The target is restriction endonuclease subunit S from Helicobacter pylori, possibly just one domain of it.

Target sequence: MHKIERLLHTLAPKGVEFRKLGEVCDFQKGKSITKKAVTFGKVPVISGGRQPAYYHNEANRSGETIAISSSGVYAGYVSYWDIPVFLADSFSVSPKQKTLMPKYLFHYLTTQQDAIHATKSTGGIPHVYSKHITKFFNPHPTPRNPTRDR

Starting minibinder: MLKEIQKELDELFDELMKIDKKIKKNLKENPKISKRRRKILKKMRKKVVKYLKYLFFFAFDFNKKNQ

Backbone model:
């Protein structure tokens, strides 16, 4: 805790400006794939569940990928993949800053898991839309630097 | 400069995630937690989550400024 407070005070003395996630992250939808179109392979297909739905021979994401499941009982489930994956009934979230490690974004999103699940649509099959997550600016009042130099 | 700050951010994120994991484990898996202890743990978790949020936006602003 003291290290965090010292870092923030030294490097961000005016505090940290919170923004909507849509301002700092890119959200990219997956691609529908029918069971018939799946050709067996080693690439996990990330859809609405907490586990890969299938294994396919093509990927539509490479590198570090944060996926959020879009529909079903586990809609809003946040997962992290450091292998090629095929996002189907899911969308990826990545920081706009190319040098910012996606791992930091994943850690933050993991703490928001309950809030993300709470965006699920009512009626029919539950669905989580990226447009409601892009609005995650601050579920609480605008934050200030949590520390103060004596 | 960038590598030293990045290393410190990695360590802080890891430390906070370890703390959050321990708090969540105690809240879910320890049936002997008193009502007072549970309330204290929930307050601690709110603070940890707040710092994770601050560090993420700080890291984003810092990288933007130093690109």

Every structure and every effect on binding described here is inferred by computation, and none has been observed in an experiment.

We begin with K64T, on the binder's second helix, which leaves predicted affinity about the same. The lysine lies against Q97 in a target loop, and the threonine hydrogen-bonds to that same residue. One way of engaging the glutamine seems as good as the other, and the starting design remains the incumbent.

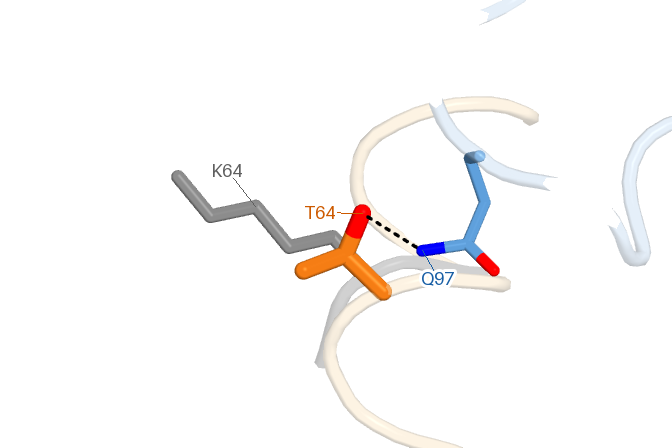
K64T beside target Q97, with the old side chain in gray, the new one in orange and target residues in blue. These views use one predicted model apiece and draw its polar contacts as dashes; a bond that most other predictions lack is treated as absent in the text.

Now take K53S, on the same helix. It is predicted to make little difference to binding. The lysine touches target F18 and Y108, while the shorter serine keeps only Y108. Nearby, binder F57 gains contacts as binder Y51 and Y54 lose some, so the changes may cancel. We keep the lysine.

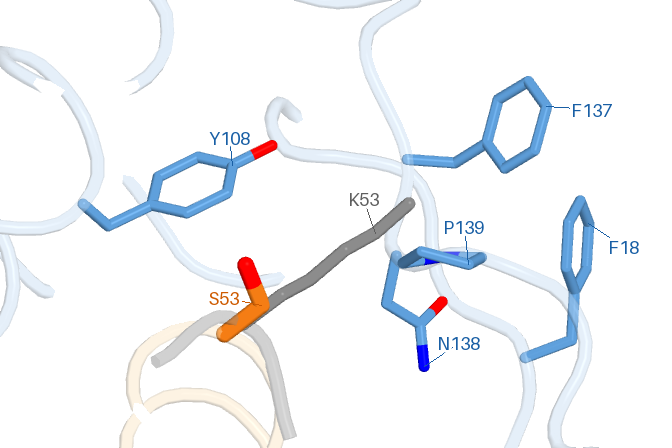
K53S with target F18, Y108 and F137.

On the first helix, D10L is predicted to weaken binding. The aspartate rests against target Y104 and hydrogen-bonds to it, and with leucine the binder cannot be placed reliably. A hydrocarbon side chain cannot accept a hydrogen bond, which may explain the loss. The aspartate stays.

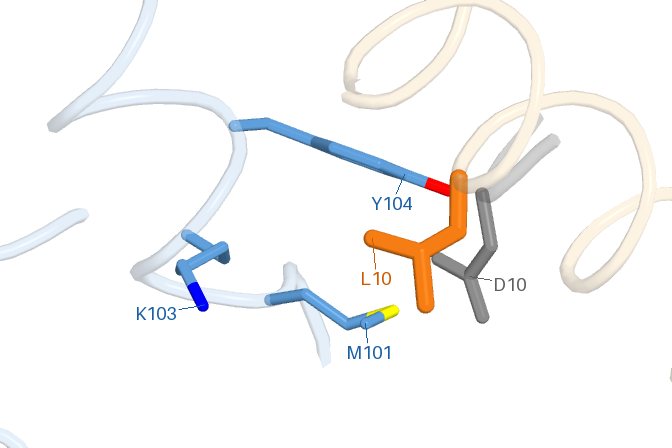
D10L with target M101, K103 and Y104.

With Y54Q, on the second helix, predicted affinity is higher. The tyrosine contacts target L8, F18, P143 and P146. Glutamine retains the first two and gives up the prolines, and binder Y51 lets go of P146 too. Lost contacts do not readily explain a gain, though they suggest that these prolines are dispensable. This variant becomes the incumbent.

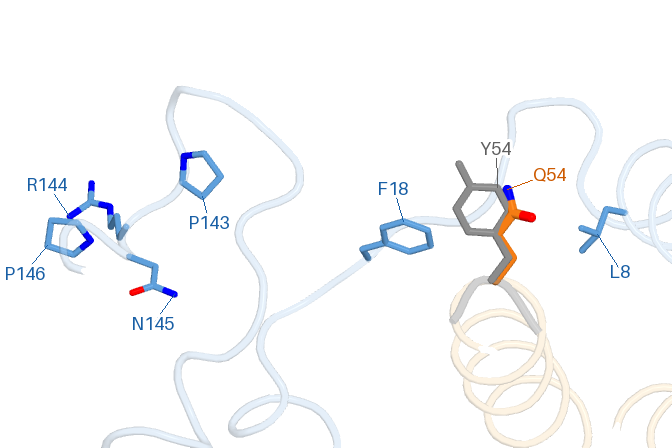
Y54Q with target L8, F18, P143 and P146.

The M17E variant is expected to be a much weaker binder. The methionine, on the first helix, lies against target H107, and the glutamate version has no dependable modelled arrangement. A charged group is plausibly a poor substitute for a long, nonpolar chain resting on that ring. We keep the methionine.

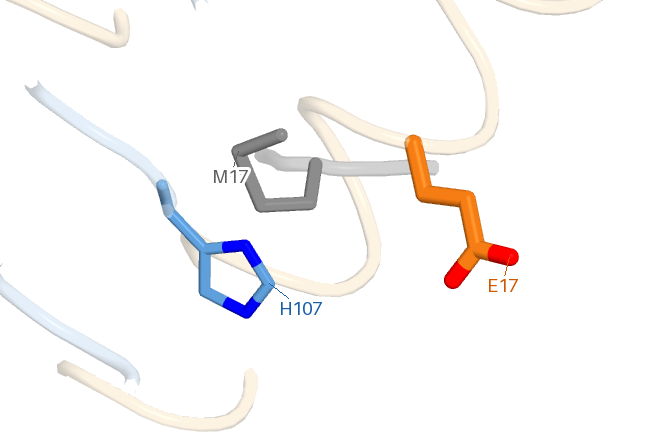
M17E, overlaid on the incumbent's pose, beside target H107.

What about F57E, on the second helix? Predicted affinity is far lower. The phenylalanine covers target F18, R19 and V24, and with glutamate it is unclear how the binder would sit. You might hope for a salt bridge to the arginine, but putting a charge on this largely hydrophobic patch probably costs too much. The incumbent stands.

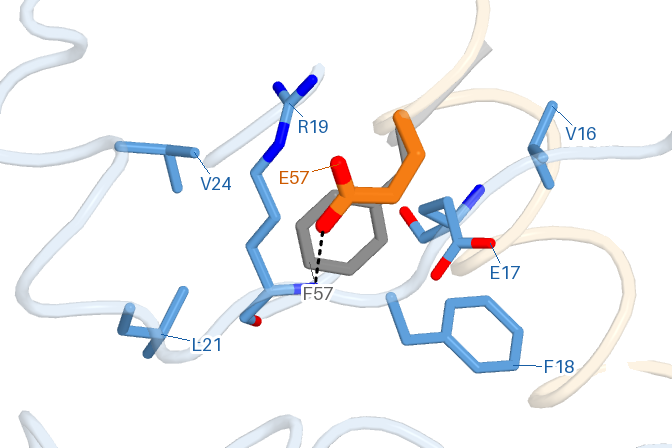
F57E with target V16, F18, R19 and V24.

Toward the end of that helix, N63K is predicted to weaken binding. The asparagine touches target Q97 and hydrogen-bonds to T99. Lysine leaves Q97, bonds to the backbone of T99 and brushes L100. Elsewhere, binder D14 gains a salt bridge to target K103, while binder D61 comes close to the like-charged target E17. That repulsion or the lost glutamine contact could be responsible, and we retain the asparagine.

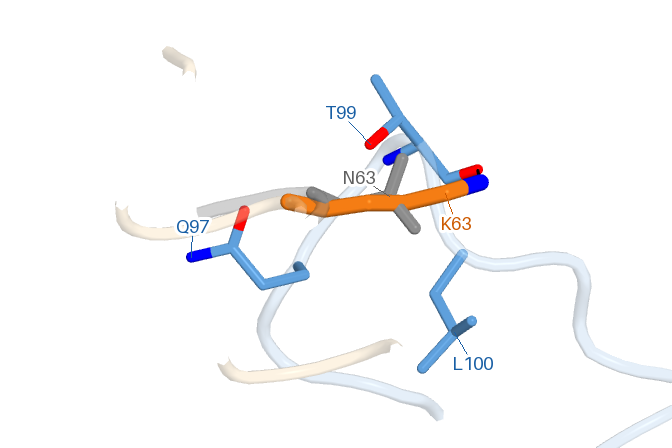
N63K with target Q97, T99 and L100.

Next comes L55K, which is predicted to weaken binding sharply. This second-helix leucine nestles against I4 on the target's N-terminal helix, and the lysine variant yields no trustworthy complex. The likely problem is a charge pushed against a greasy surface, with no water to stabilize it. The leucine stays.

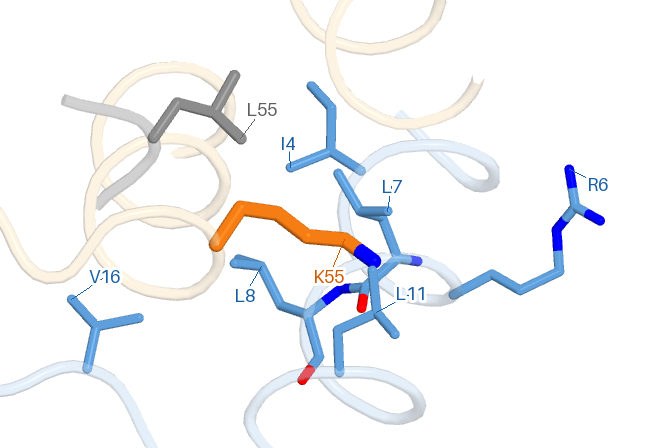
L55K, overlaid on the incumbent's pose, with target I4, L7, L8 and L11.

Making F57L and F60Y together, both on the second helix, gives what is expected to be a stronger binder. At position 57, leucine keeps target R19 and trades F18 and V24 for V16 and F137, so a nonpolar group still covers the area. At position 60, tyrosine keeps target R19, V24, Q97 and L100, loses K96 and adds a hydrogen bond to the backbone of E23, something the phenylalanine side chain cannot do. We cannot divide the credit between the mutations, and both enter the new incumbent.

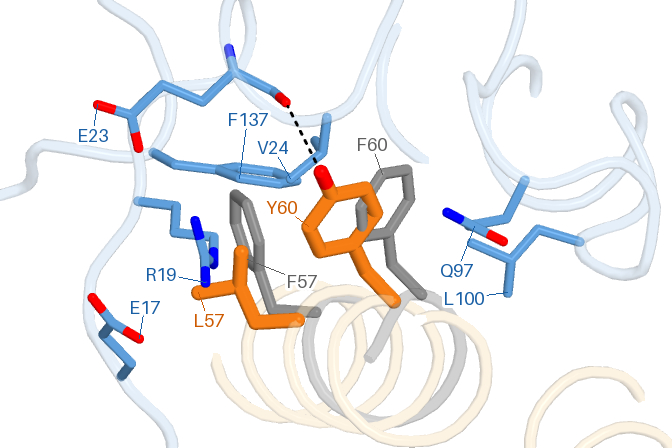
F57L and F60Y with target R19, E23, V24, Q97, L100 and F137.

Back on the first helix, M17V lowers predicted affinity. In the incumbent, methionine spans target Y104 and H107, whereas valine reaches only H107. Binder D14 also loses its salt bridge to target K103, and binder D20 its hydrogen bond to H107. Taken with the glutamate result, this suggests the position needs length as well as nonpolar character. Methionine is retained.

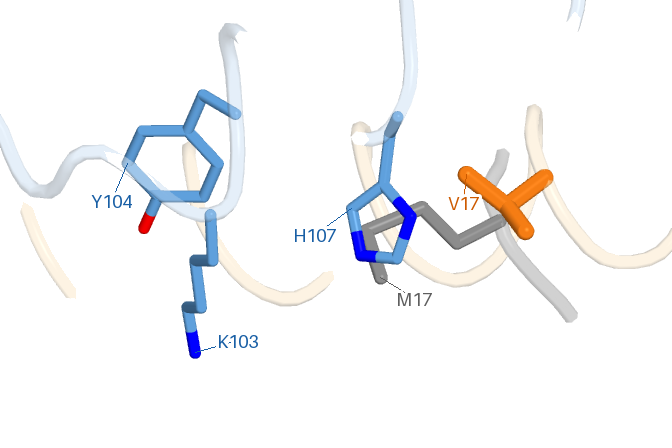
M17V with target K103, Y104 and H107.

For the pair D10I and Y51Q, predicted affinity is much lower. Binder D10 hydrogen-bonds to target Y104, while Y51, on the second helix, lies across target M1, I4 and E5 and hydrogen-bonds to E5. With both replaced, no reliable placement emerges. The earlier leucine result makes position 10 a suspect, but losing the aromatic ring may matter too, and this variant cannot separate the two. Neither mutation is kept.

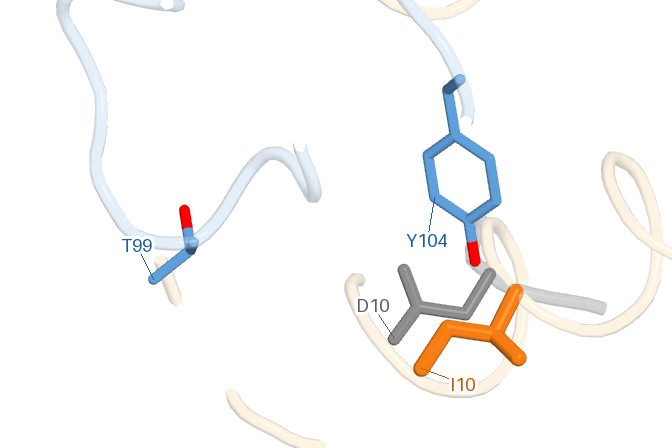
D10I, overlaid on the incumbent's pose, with target T99 and Y104.

Combining L52V with L57Q leaves predicted binding essentially unchanged. On the second helix, L52 only grazes target H107, whereas valine settles against Y108 and T111. Glutamine at position 57 keeps target V16 but exchanges R19 and F137 for E17. Both mutations could be neutral, or one could be offsetting the other. The incumbent holds.

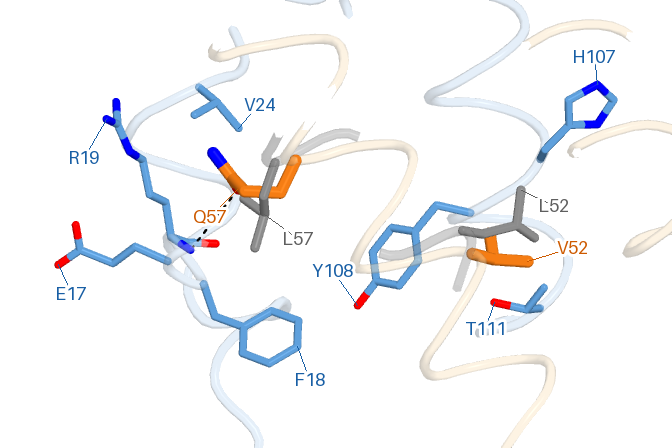
L52V and L57Q with target E17, R19, H107, Y108 and T111.

Now consider L12I, on the first helix. It is predicted to weaken binding greatly. Leucine contacts target K3, I4 and L7, and isoleucine keeps the latter two. Binder F58 also loses target L8, although binder L55 picks it up. Isoleucine branches closer to the backbone and may fit less comfortably, but these modest shifts do not account for so large an effect. We keep the leucine.

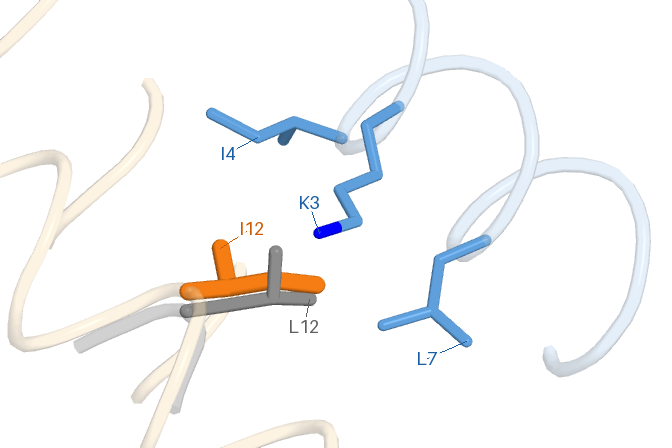
L12I with target K3, I4 and L7.

With Y60I, we expect a far weaker binder. Isoleucine preserves the tyrosine's hydrophobic contacts with target V24 and L100, but loses R19, Q97 and the hydrogen bond to the E23 backbone. Phenylalanine also reaches R19 and Q97, so the breadth of an aromatic ring seems to be what spans this site. Tyrosine stays.

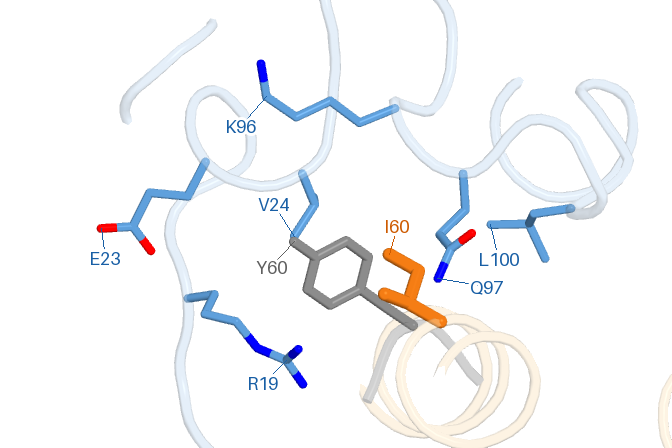
Y60I with target R19, E23, V24, Q97 and L100.

On its own, L52V is predicted to strengthen binding. Valine again replaces a glancing contact with target H107 by packing against Y108 and T111. The first helix adjusts too, with binder F13 gaining target H107 and binder M17 trading Y104 for T110. The smaller side chain may let the binder seat better along this target helix. We can also infer that L57Q cancelled the benefit in the earlier pair. This variant is the new incumbent.

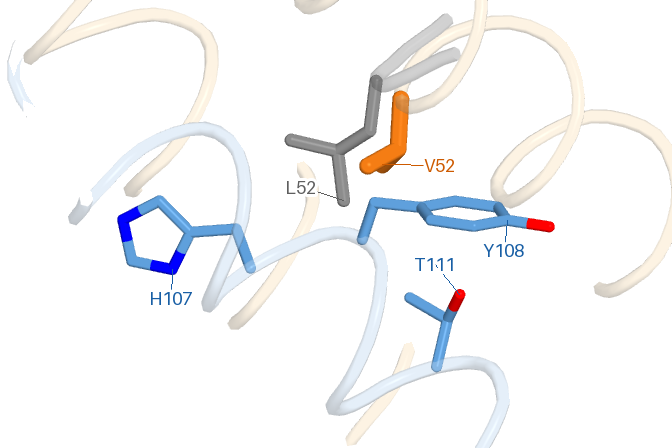
L52V with target H107, Y108 and T111.

One residue along, K53E gives a lower predicted affinity. Lysine and glutamate both contact target Y108 and F137, so the contacts alone do not explain it. Perhaps a negative charge is less welcome beside the electron-rich faces of these rings. The mutation is dropped.

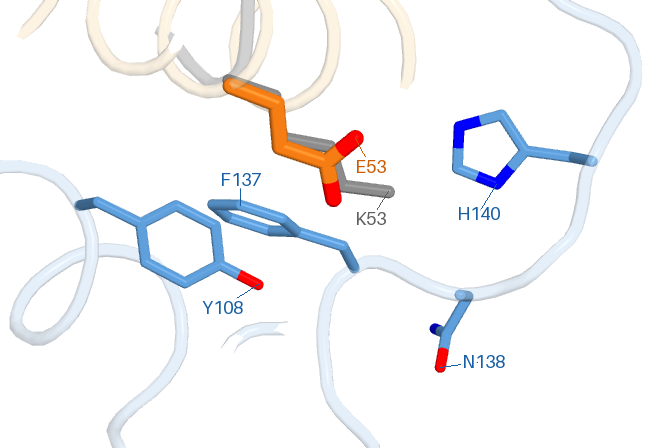
K53E with target Y108, F137, N138 and H140.

Applied to the present incumbent, K53S is predicted to strengthen binding. Serine touches the same target Y108 and F137 as lysine. Farther off, binder D10 gains a salt bridge to target K103, and binder Y60 and N63 gain hydrogen bonds to target Q97. A small, uncharged residue may let the helix settle more favorably. The same mutation made little difference in the starting design, so its value appears to depend on the intervening changes. We carry it forward.

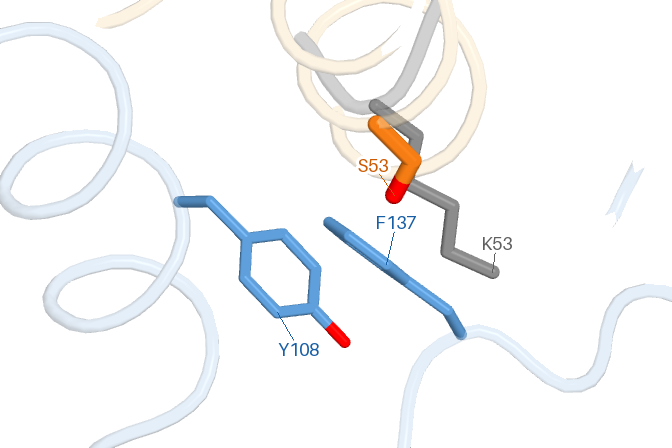
K53S with target Y108 and F137.

That gives us the best design overall, carrying L52V, K53S, Y54Q, F57L and F60Y. It is expected to be a much stronger binder than the starting design, and its interface is modelled with confidence.

Final minibinder: MLKEIQKELDELFDELMKIDKKIKKNLKENPKISKRRRKILKKMRKKVVKYVSQLFLFAYDFNKKNQ

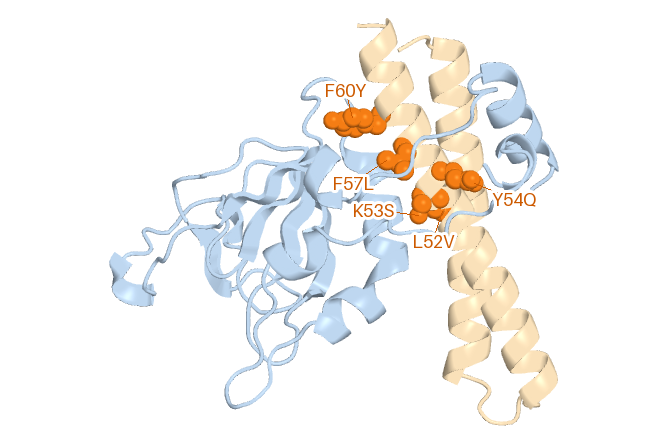
The final complex, with the target in pale blue, the binder in pale orange and side chains that differ from the start as orange spheres.

So what does this target want? The predictions favor nonpolar coverage of its N-terminal helix, with leucine at binder positions 12 and 55, both against target I4. Binder Y51 and F58 add to that coverage, though neither is tested alone. Along the target helix bearing Y104, H107 and Y108, they favor a hydrogen-bonding aspartate at binder position 10, a long methionine at 17 and a compact valine at 52. Binder F13 and F56 also lie against that helix, but are untested.

Around target F137, V24 and Q97, the predictions favor a small serine at binder position 53 once its neighbors have changed, a hydrophobic residue at 57, an aromatic ring at 60 and asparagine over lysine at 63. Glutamine does better than tyrosine at 54, while 64 accepts lysine or threonine.

They argue against charges at binder positions 17, 55 and 57, glutamate at 53, a hydrocarbon side chain at 10, and isoleucine or valine in place of the residues at 12, 17 and 60. In these models, shape matters along with hydrophobicity, and even a swap as mild as leucine to isoleucine can be costly.